An antibody Fv against a DUF424 domain-containing protein from Thermoprotei

The target is a DUF424 domain-containing protein from Thermoprotei, possibly one domain of a longer chain: MAGKESNLVYVKEFESSGELIVAVCDSDLLGKTISDDKISVYIDPVFYGGRLIDIEEALRLIDRSTIANLFGSKIVTAAMEKGLVHPDSVIEINGVLHAQIIKVF
The binder is an antibody Fv, its heavy chain marked H: and its light chain L:, each numbered sequentially from 1; this starting design is the first baseline: VH: EVQLQQSGAEVVRSGASVKLSCTASGFLLRLLIVHWVKQRPEKGLEWIGWIFSDFGNAYVPKFQGKATMTADTSSNTAYLQLSSLTSEDTAVYYCNAYNPFALNFKDYWGQGTLVTVSA VL: DIVMTQSQKFMSTSVGDRVSITCKASQNIGEMVAWYQQKPGQSPKLMIYSASQRATGVPDRFTGSGSGTDFTLTISNMQSEDLADYFCQQVYGDIYTFGAGTKLELK

Structure prediction before any mutation:
Amino acid sequence: MAGKESNLVYVKEFESSGELIVAVCDSDLLGKTISDDKISVYIDPVFYGGRLIDIEEALRLIDRSTIANLFGSKIVTAAMEKGLVHPDSVIEINGVLHAQIIKVF
Amino acid sequence: EVQLQQSGAEVVRSGASVKLSCTASGFLLRLLIVHWVKQRPEKGLEWIGWIFSDFGNAYVPKFQGKATMTADTSSNTAYLQLSSLTSEDTAVYYCNAYNPFALNFKDYWGQGTLVTVSA
Amino acid sequence: DIVMTQSQKFMSTSVGDRVSITCKASQNIGEMVAWYQQKPGQSPKLMIYSASQRATGVPDRFTGSGSGTDFTLTISNMQSEDLADYFCQQVYGDIYTFGAGTKLELK
């Protein structure tokens, strides 16, 4: 069970009129602030605090999304491995990976 | 810079309804998460709920049925409607917003709207 | 509902003092606490989030600490402009609640 929970991420879905916004964060980041000397981001439970799901399900949701906002090395690394995120678009904030995916039709 | 301008003070009769507005400038309301907060003079702050355009919302249970949050993206305005007003609804109501996509967390507050419920 | 308890409604203090305002959550909420300052006639101002992170523009004399159920806002070298009401807020999940507030007053 511990290994299964360590593969879990928070996902929250916001859907309207054919647009799907997906906010994903590694499970240990919810409610925390990720900051360095230029950037300060609060991982707000209102935006990220949805379901705890396995990374594979999260990747399927990211693939279907029109906008995905990702925080954490687990989910961002997994998304890169699946080709959903280009490595050049990934940034690092005080050791935490972040990616934002915006799809154009 | 995001700014939130709230509608003016209201004096309304017990049992009536009132609709308060919160207009954003400097950013699209569609991409802001808006919170509504109630404050009575002798009480602290009470969170009512959040609204994210037409994507979603949630209410604290005590405000379900009392409060209705809506958003109109064409006018860049969020609304709070309060129904079946009683003296307990006399308060200042604030809107608060932030951009969940921004890389620098900052929230923005409206100036507050005083609602006074008369008998 | 998660209840946030600020046991002291008023605190008397003097300029230069170290002041500690406490807040207790009715359940474990990790570090998901914010602190707000409010002066008469003004909107609340975010001071601390994530239990210990200072918001932009907040002086270094404000520090937040705690996790789980017990949280503290500390003002070192208290200044006259720090006289205000202070509210803790839990941001655990979709439902937020505020503490009842603590008003700092001059002795």
Every structure and every outcome below is computed, not measured, each effect being read from how a structure prediction model scores the interface.

After the paired mutations H:Y98R and L:S50K, does the binder bind the target more or less avidly? Less avidly, it seems. In CDR-H3, H:Tyr98 packs on target Asp44 and hydrogen-bonds to it; H:Arg98 replaces this with a salt bridge. In CDR-L2, L:Ser50 hydrogen-bonds to target Thr33 and to the backbone of target Gly31, while L:Lys50 only packs on Thr33. The lost hydrogen bonds at position 50 may be part of the cost, but the trial cannot separate the two mutations. The baseline stays.

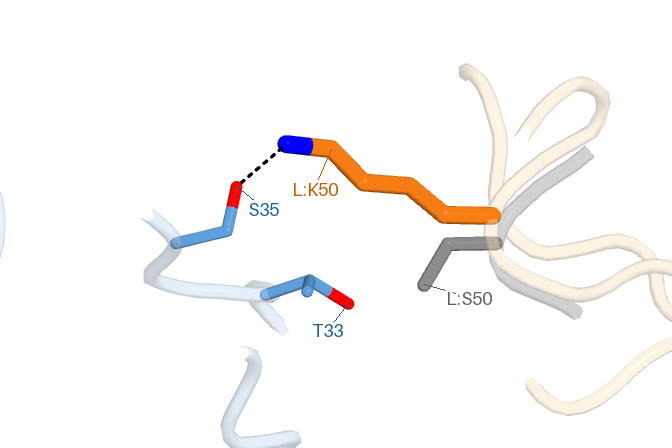
L:S50K, with the old side chain in gray, the new one in orange and target Thr33 and Ser35 in blue; the old binder is laid onto the new pose. Throughout, dashed lines are the polar contacts of just the one model drawn; the text goes by what most predictions agree on, which may be fewer bonds.

Rate the pair H:W50F and H:F52Q as positive, negative or null for affinity. Strongly negative, most likely. Both residues sit in CDR-H2. In the baseline H:Trp50 packs on target Phe14 and Val46, and H:Phe52 on target Phe14, Ile21 and Phe47. The model does not place the variant reliably, so its new contacts cannot be read. One plausible reason is that glutamine is polar where the target offers mainly hydrophobic side chains, though H:W50F may contribute too. The baseline is kept.

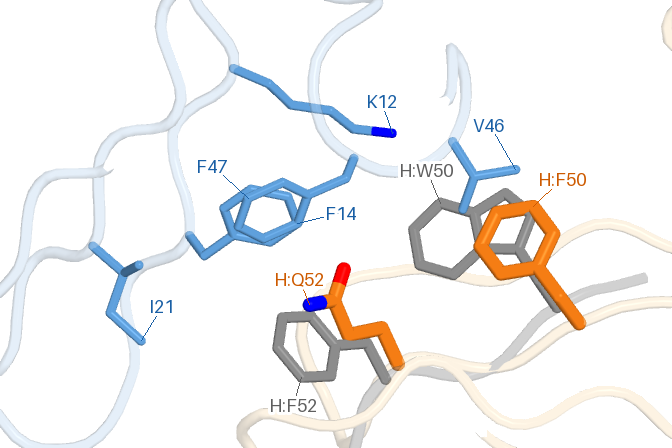
H:W50F and H:F52Q, old side chains gray and new ones orange, with target Lys12, Phe14, Ile21, Val46 and Phe47 in blue.

Is the variant carrying H:F55P and H:F101G a poorer binder of the target than the baseline? Yes, a far poorer one by prediction. H:Phe55, in CDR-H2, packs across target Phe14, Glu15, Ser16, Glu19 and Ile21. H:Phe101, in CDR-H3, packs on target Ile21, Phe47 and Ile67. Again the variant's pose is too uncertain to interpret. Proline is smaller than phenylalanine and glycine has no side chain at all, so a large loss of hydrophobic surface is the likely trouble; how it divides between the two positions is unknown. The baseline does not change.

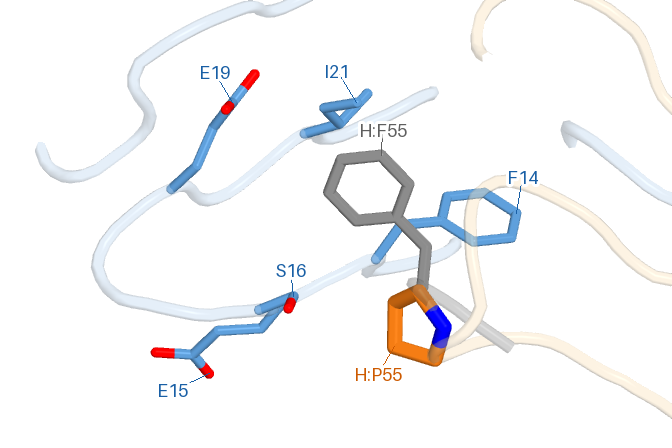
H:F55P, with the old side chain gray, the new one orange and target Phe14, Glu15, Ser16, Glu19 and Ile21 blue; the variant is laid onto the earlier design's pose.

True or false: the variant with H:W50V and L:S50R would outperform the baseline in binding the target. False; it is predicted to underperform badly. H:Trp50 gives up its place against target Phe14 and Val46 to a much smaller side chain, and L:Ser50, with its hydrogen bonds to target Thr33 and the Gly31 backbone, gives way to a large, charged one. No trustworthy placement emerges for either newcomer. Lost bulk at H:50 may be to blame, but L:S50R could be as well. The baseline stands.

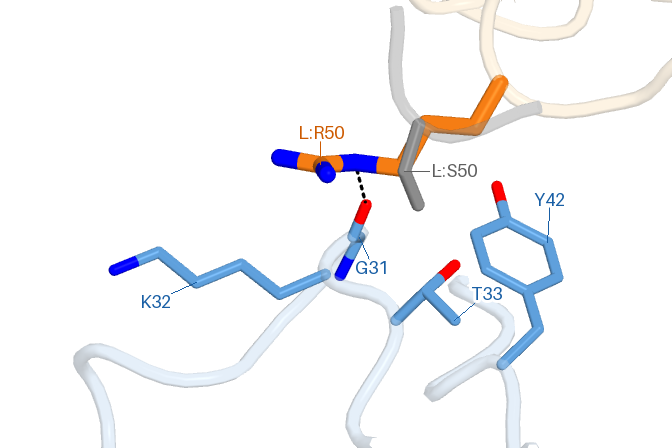
L:S50R, old side chain gray and new one orange, with target Gly31, Lys32, Thr33 and Tyr42 in blue.

After L:Q53H, does the binder bind the target more or less avidly? More avidly, it seems. This CDR-L2 residue packs on target Thr33 both before and after, and nearby L:Ser50 even loses its hydrogen bond to the Gly31 backbone. The listed contacts therefore do not explain the gain; histidine's aromatic ring may simply suit Thr33 better than glutamine's flexible amide. L:His53 is carried forward into the new baseline.

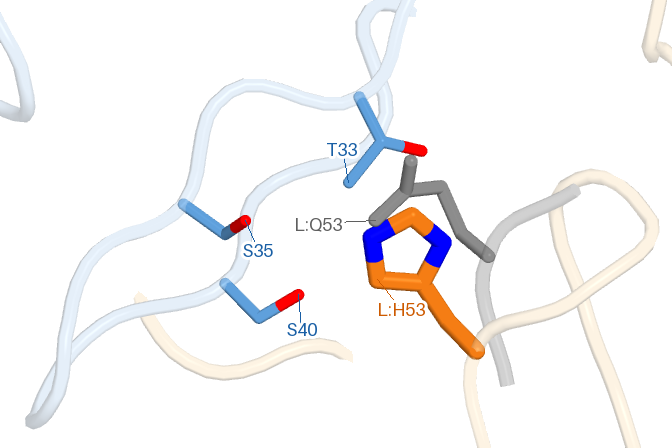
L:Q53H, old side chain gray and new one orange, with target Thr33, Ser35 and Ser40 in blue.

Rate the pair H:R30Y and L:Y96N as positive, negative or null for affinity. Negative, most likely. In CDR-H1, H:Arg30 forms a salt bridge with target Glu19, whereas H:Tyr30 only grazes that residue. In CDR-L3, L:Tyr96 hydrogen-bonds to target Asp44 and packs on target Val46, whereas L:Asn96 has no lasting contact. Two points of attachment weaken together, which may matter more than either loss alone. The baseline keeps H:Arg30 and L:Tyr96.

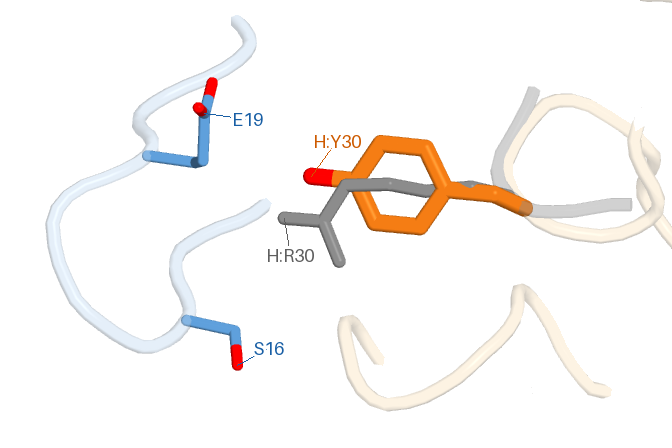
H:R30Y, old side chain gray and new one orange, with target Ser16 and Glu19 in blue.

Is the variant with L:H53Y and L:Y96R a poorer binder of the target than the baseline? No, an equivalent one by prediction. L:Tyr53 packs on target Thr33 just as L:His53 does. L:Arg96 gives up the packing on target Val46 and the hydrogen bond to Asp44, but forms a salt bridge with Asp44. The opposite charges may make up for what is lost, although a small effect from one mutation could also hide one from the other. The baseline is unchanged.

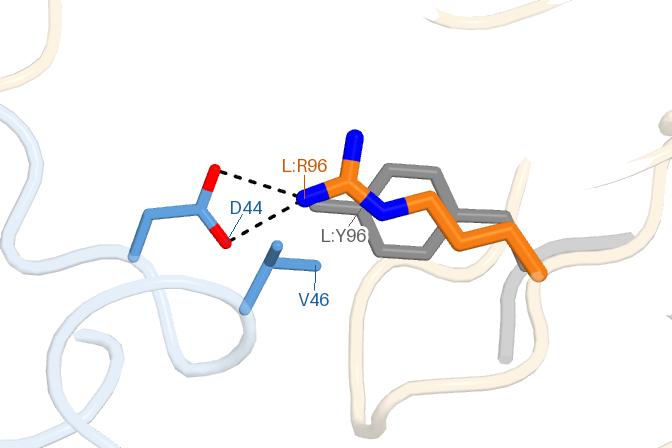
L:Y96R, old side chain gray and new one orange, with target Asp44 and Val46 in blue.

True or false: the L:H53R variant would outperform the baseline in binding the target. False; it is predicted to underperform. Yet L:Arg53 still packs on target Thr33 and adds a hydrogen bond to target Ser35, while H:Leu103 picks up packing on target His98. The contacts alone would suggest a gain, so they do not explain this result. L:His53 stays in the baseline.

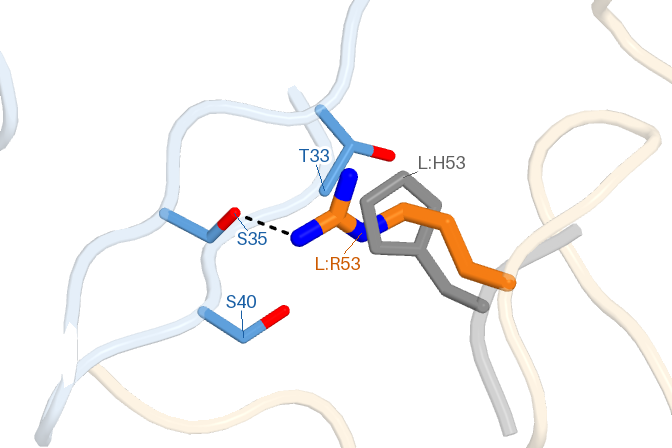
L:H53R, old side chain gray and new one orange, with target Thr33, Ser35 and Ser40 in blue.

After H:F55L, does the binder bind the target more or less avidly? Apparently neither; predicted binding looks unchanged. H:Leu55 packs on the same five target residues as H:Phe55: Phe14, Glu15, Ser16, Glu19 and Ile21. Leucine is also bulky and hydrophobic, so an aromatic ring is probably not essential here. The baseline retains H:Phe55.

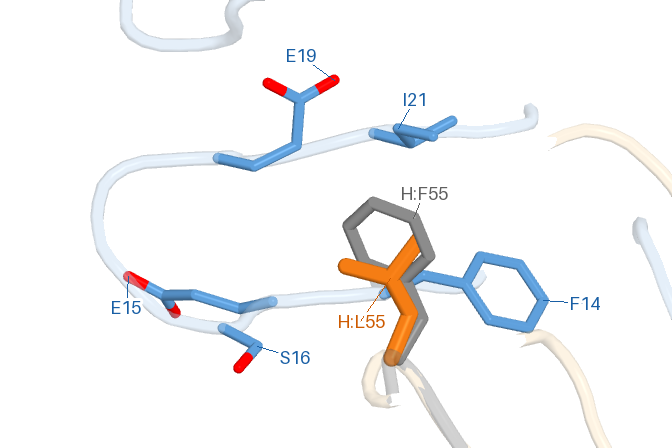
H:F55L, old side chain gray and new one orange, with target Phe14, Glu15, Ser16, Glu19 and Ile21 in blue.

Rate the pair H:D107L and L:G30E as positive, negative or null for affinity. Positive, most likely. H:107, in CDR-H3, has no lasting target contact before or after. L:Gly30, in CDR-L1, touches nothing steadily either, but L:Glu30 forms a salt bridge with target Lys32, and L:Met32 gains packing on target Pro45. Against that, L:Asp94 loses its salt bridge with target Lys12, and L:Tyr96 loses its contacts with Asp44 and Val46. The new pairing of opposite charges is a reasonable source of the gain, but H:D107L is not tested apart from it. Both mutations enter the baseline.

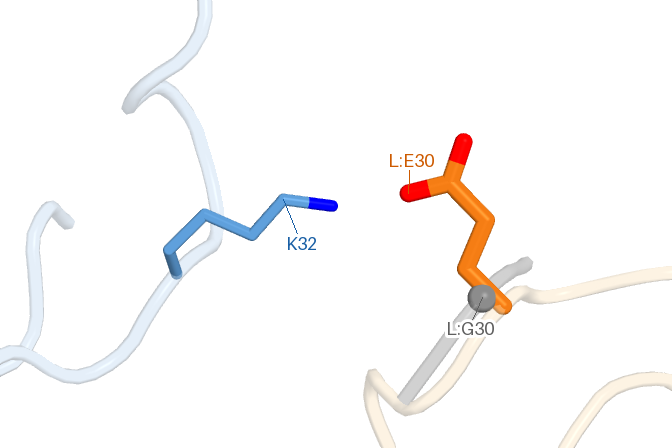
L:G30E, old side chain gray and new one orange, with target Lys32 in blue.

Is the variant with H:R30M and L:Y49L a poorer binder of the target than the baseline? No, an equivalent one by prediction. H:Met30 loses the salt bridge with target Glu19. L:Leu49, at a framework position, keeps the packing on target Tyr42 but not that on Thr33, nor the hydrogen bond to Ser40. The L:Glu30 salt bridge and the L:Met32 packing on Pro45 go as well. In return, H:Phe55 packs on Glu19, and L:Ser50 hydrogen-bonds to the backbones of Gly31 and Thr33. These gains may offset the losses. Neither mutation is carried forward.

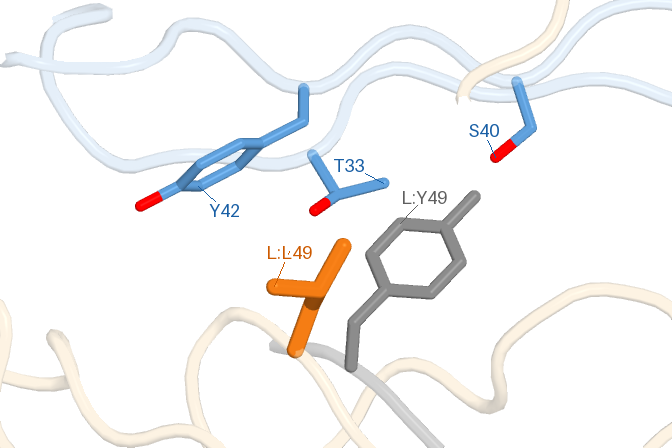
L:Y49L, old side chain gray and new one orange, with target Thr33, Ser40 and Tyr42 in blue.

True or false: the variant with H:L31R and L:H53Y would outperform the baseline in binding the target. True; it is predicted to do so. In CDR-H1, H:Leu31 makes only marginal contact with target Ile21 and Ile67, while H:Arg31 forms a salt bridge with target Glu19. L:Tyr53 packs on target Ser35 as well as Thr33. H:Arg30 also gains a hydrogen bond to the backbone of target Ser16, and H:Phe55 packs on Glu19. Opposite charges meeting at Glu19 probably help, but the share due to each mutation is unresolved. Both join the baseline.

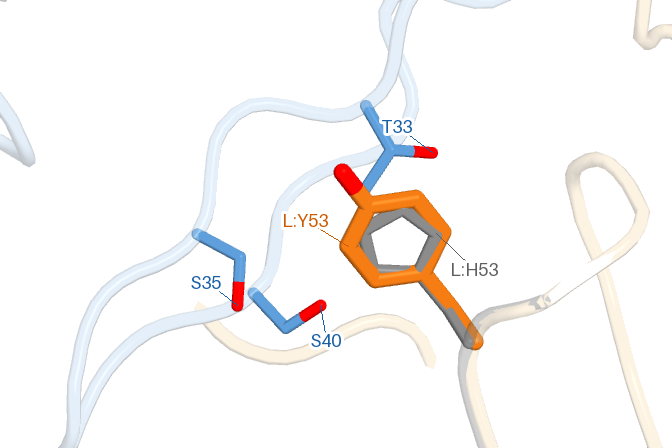
L:H53Y, old side chain gray and new one orange, with target Thr33, Ser35 and Ser40 in blue.

After L:Y49D, does the binder bind the target more or less avidly? Less avidly, it seems. L:Tyr49 packs on target Thr33 and hydrogen-bonds to target Ser40; L:Asp49 keeps only a hydrogen bond, now to Thr33. L:Met32 loses Pro45, and H:Asn104 loses the Lys38 backbone. New hydrogen bonds from L:Ser50 to the Thr33 backbone, and from L:Tyr96 to Asp44 and the Val46 backbone, do not appear to compensate. A small, charged side chain probably cannot replace tyrosine's packing surface. L:Tyr49 remains in the baseline.

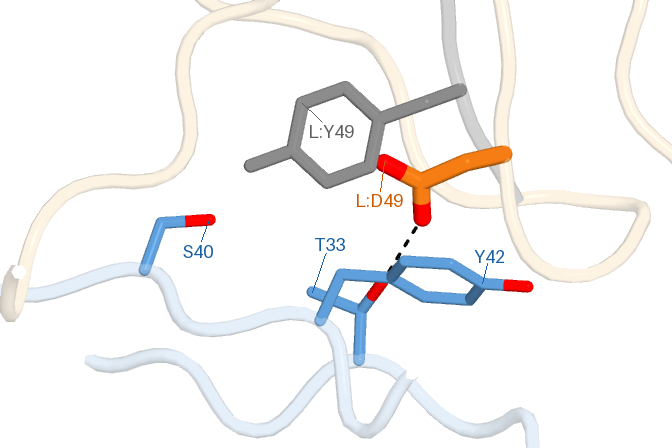
L:Y49D, old side chain gray and new one orange, with target Thr33, Ser40 and Tyr42 in blue.

Rate L:S50N as positive, negative or null for affinity. Null, most likely. L:Asn50 keeps the hydrogen bond of L:Ser50 to target Thr33, adds one to the backbone of Gly31, and packs on Thr33 and Tyr42. Asparagine is also small, polar and uncharged, which may be why it is tolerated, though the extra contacts bring no predicted gain. The baseline keeps L:Ser50.

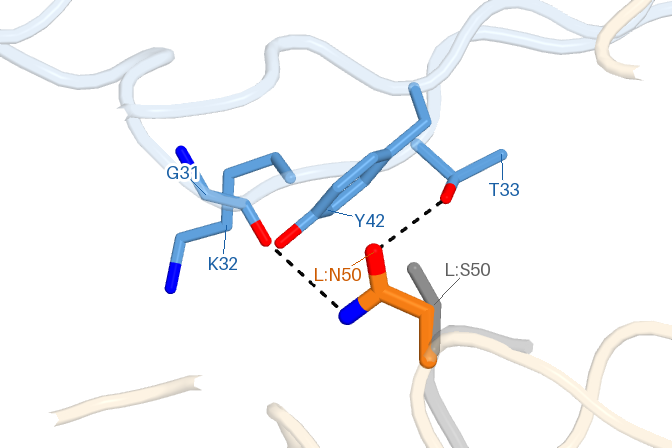
L:S50N, old side chain gray and new one orange, with target Gly31, Lys32, Thr33 and Tyr42 in blue.

Is the L:Y49F variant a poorer binder of the target than the baseline? No, an equivalent one by prediction. L:Phe49 cannot make the hydrogen bond to target Ser40, but it still packs on Thr33 and adds packing on Tyr42. The aromatic surface seems to matter more here than the hydroxyl group. The baseline is not altered.

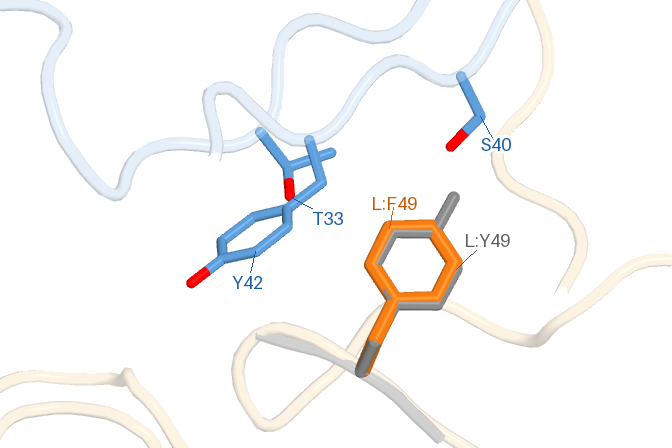
L:Y49F, old side chain gray and new one orange, with target Thr33, Ser40 and Tyr42 in blue.

True or false: the H:N104D variant would outperform the baseline in binding the target. False; the two are predicted to tie. In CDR-H3, H:Asn104 hydrogen-bonds to the backbones of target Lys38 and Ser40, whereas H:Asp104 scarcely meets Ser40, and H:Leu103 loses its packing on target Ile91. The contacts suggest a cost that the prediction does not show; the backbone pairing of H:Leu103 and H:Phe105 with Ser40 may hold this loop in place. H:Asn104 stays.

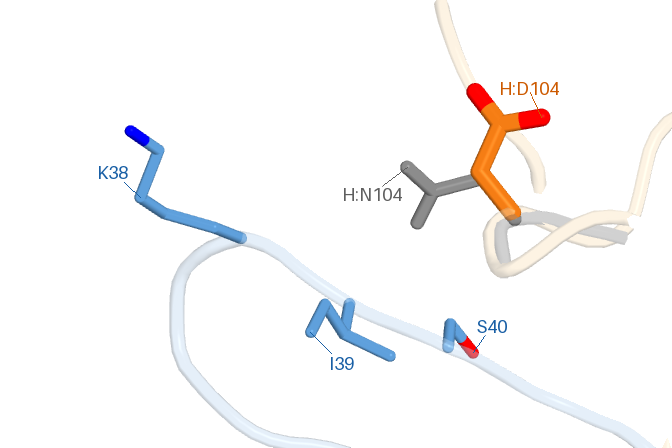
H:N104D, old side chain gray and new one orange, with target Lys38, Ile39 and Ser40 in blue.

The best design overall is therefore the baseline set by H:L31R with L:H53Y. It differs from the start by H:L31R, H:D107L, L:G30E and L:Q53Y, and is predicted to bind far better than the start: VH: EVQLQQSGAEVVRSGASVKLSCTASGFLLRRLIVHWVKQRPEKGLEWIGWIFSDFGNAYVPKFQGKATMTADTSSNTAYLQLSSLTSEDTAVYYCNAYNPFALNFKLYWGQGTLVTVSA VL: DIVMTQSQKFMSTSVGDRVSITCKASQNIEEMVAWYQQKPGQSPKLMIYSASYRATGVPDRFTGSGSGTDFTLTISNMQSEDLADYFCQQVYGDIYTFGAGTKLELK

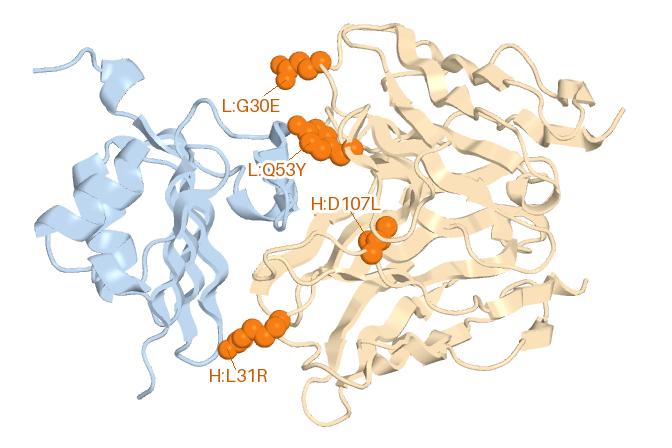
The whole final complex, with the target pale blue, the binder pale orange and the side chains that differ from the start shown as orange spheres.

What does this target want from a binder? The predictions favor a hydrophobic heavy-chain core: H:Trp50, H:Phe52, H:Phe55 and H:Phe101 against target Phe14, Ile21, Val46, Phe47 and Ile67. Position H:55 accepts leucine as well as phenylalanine. Replacements at the other three were tried only in pairs, all with large predicted losses, so keeping the originals is the cautious choice. Around this core, charge should be matched: arginine at H:31 can meet target Glu19, and glutamate at L:30 can meet target Lys32, though both arrived alongside other mutations. H:Arg30 also reaches Glu19, but its loss is not always costly. On the light chain, L:49 favors a hydrophobic or aromatic side chain over aspartate, L:50 a small, uncharged polar one, and L:53 an aromatic one. Lysine or arginine at L:50 and arginine at L:53 are best avoided; the presence of target Lys32 in this region may be one reason, though the evidence at L:50 comes only from paired mutations.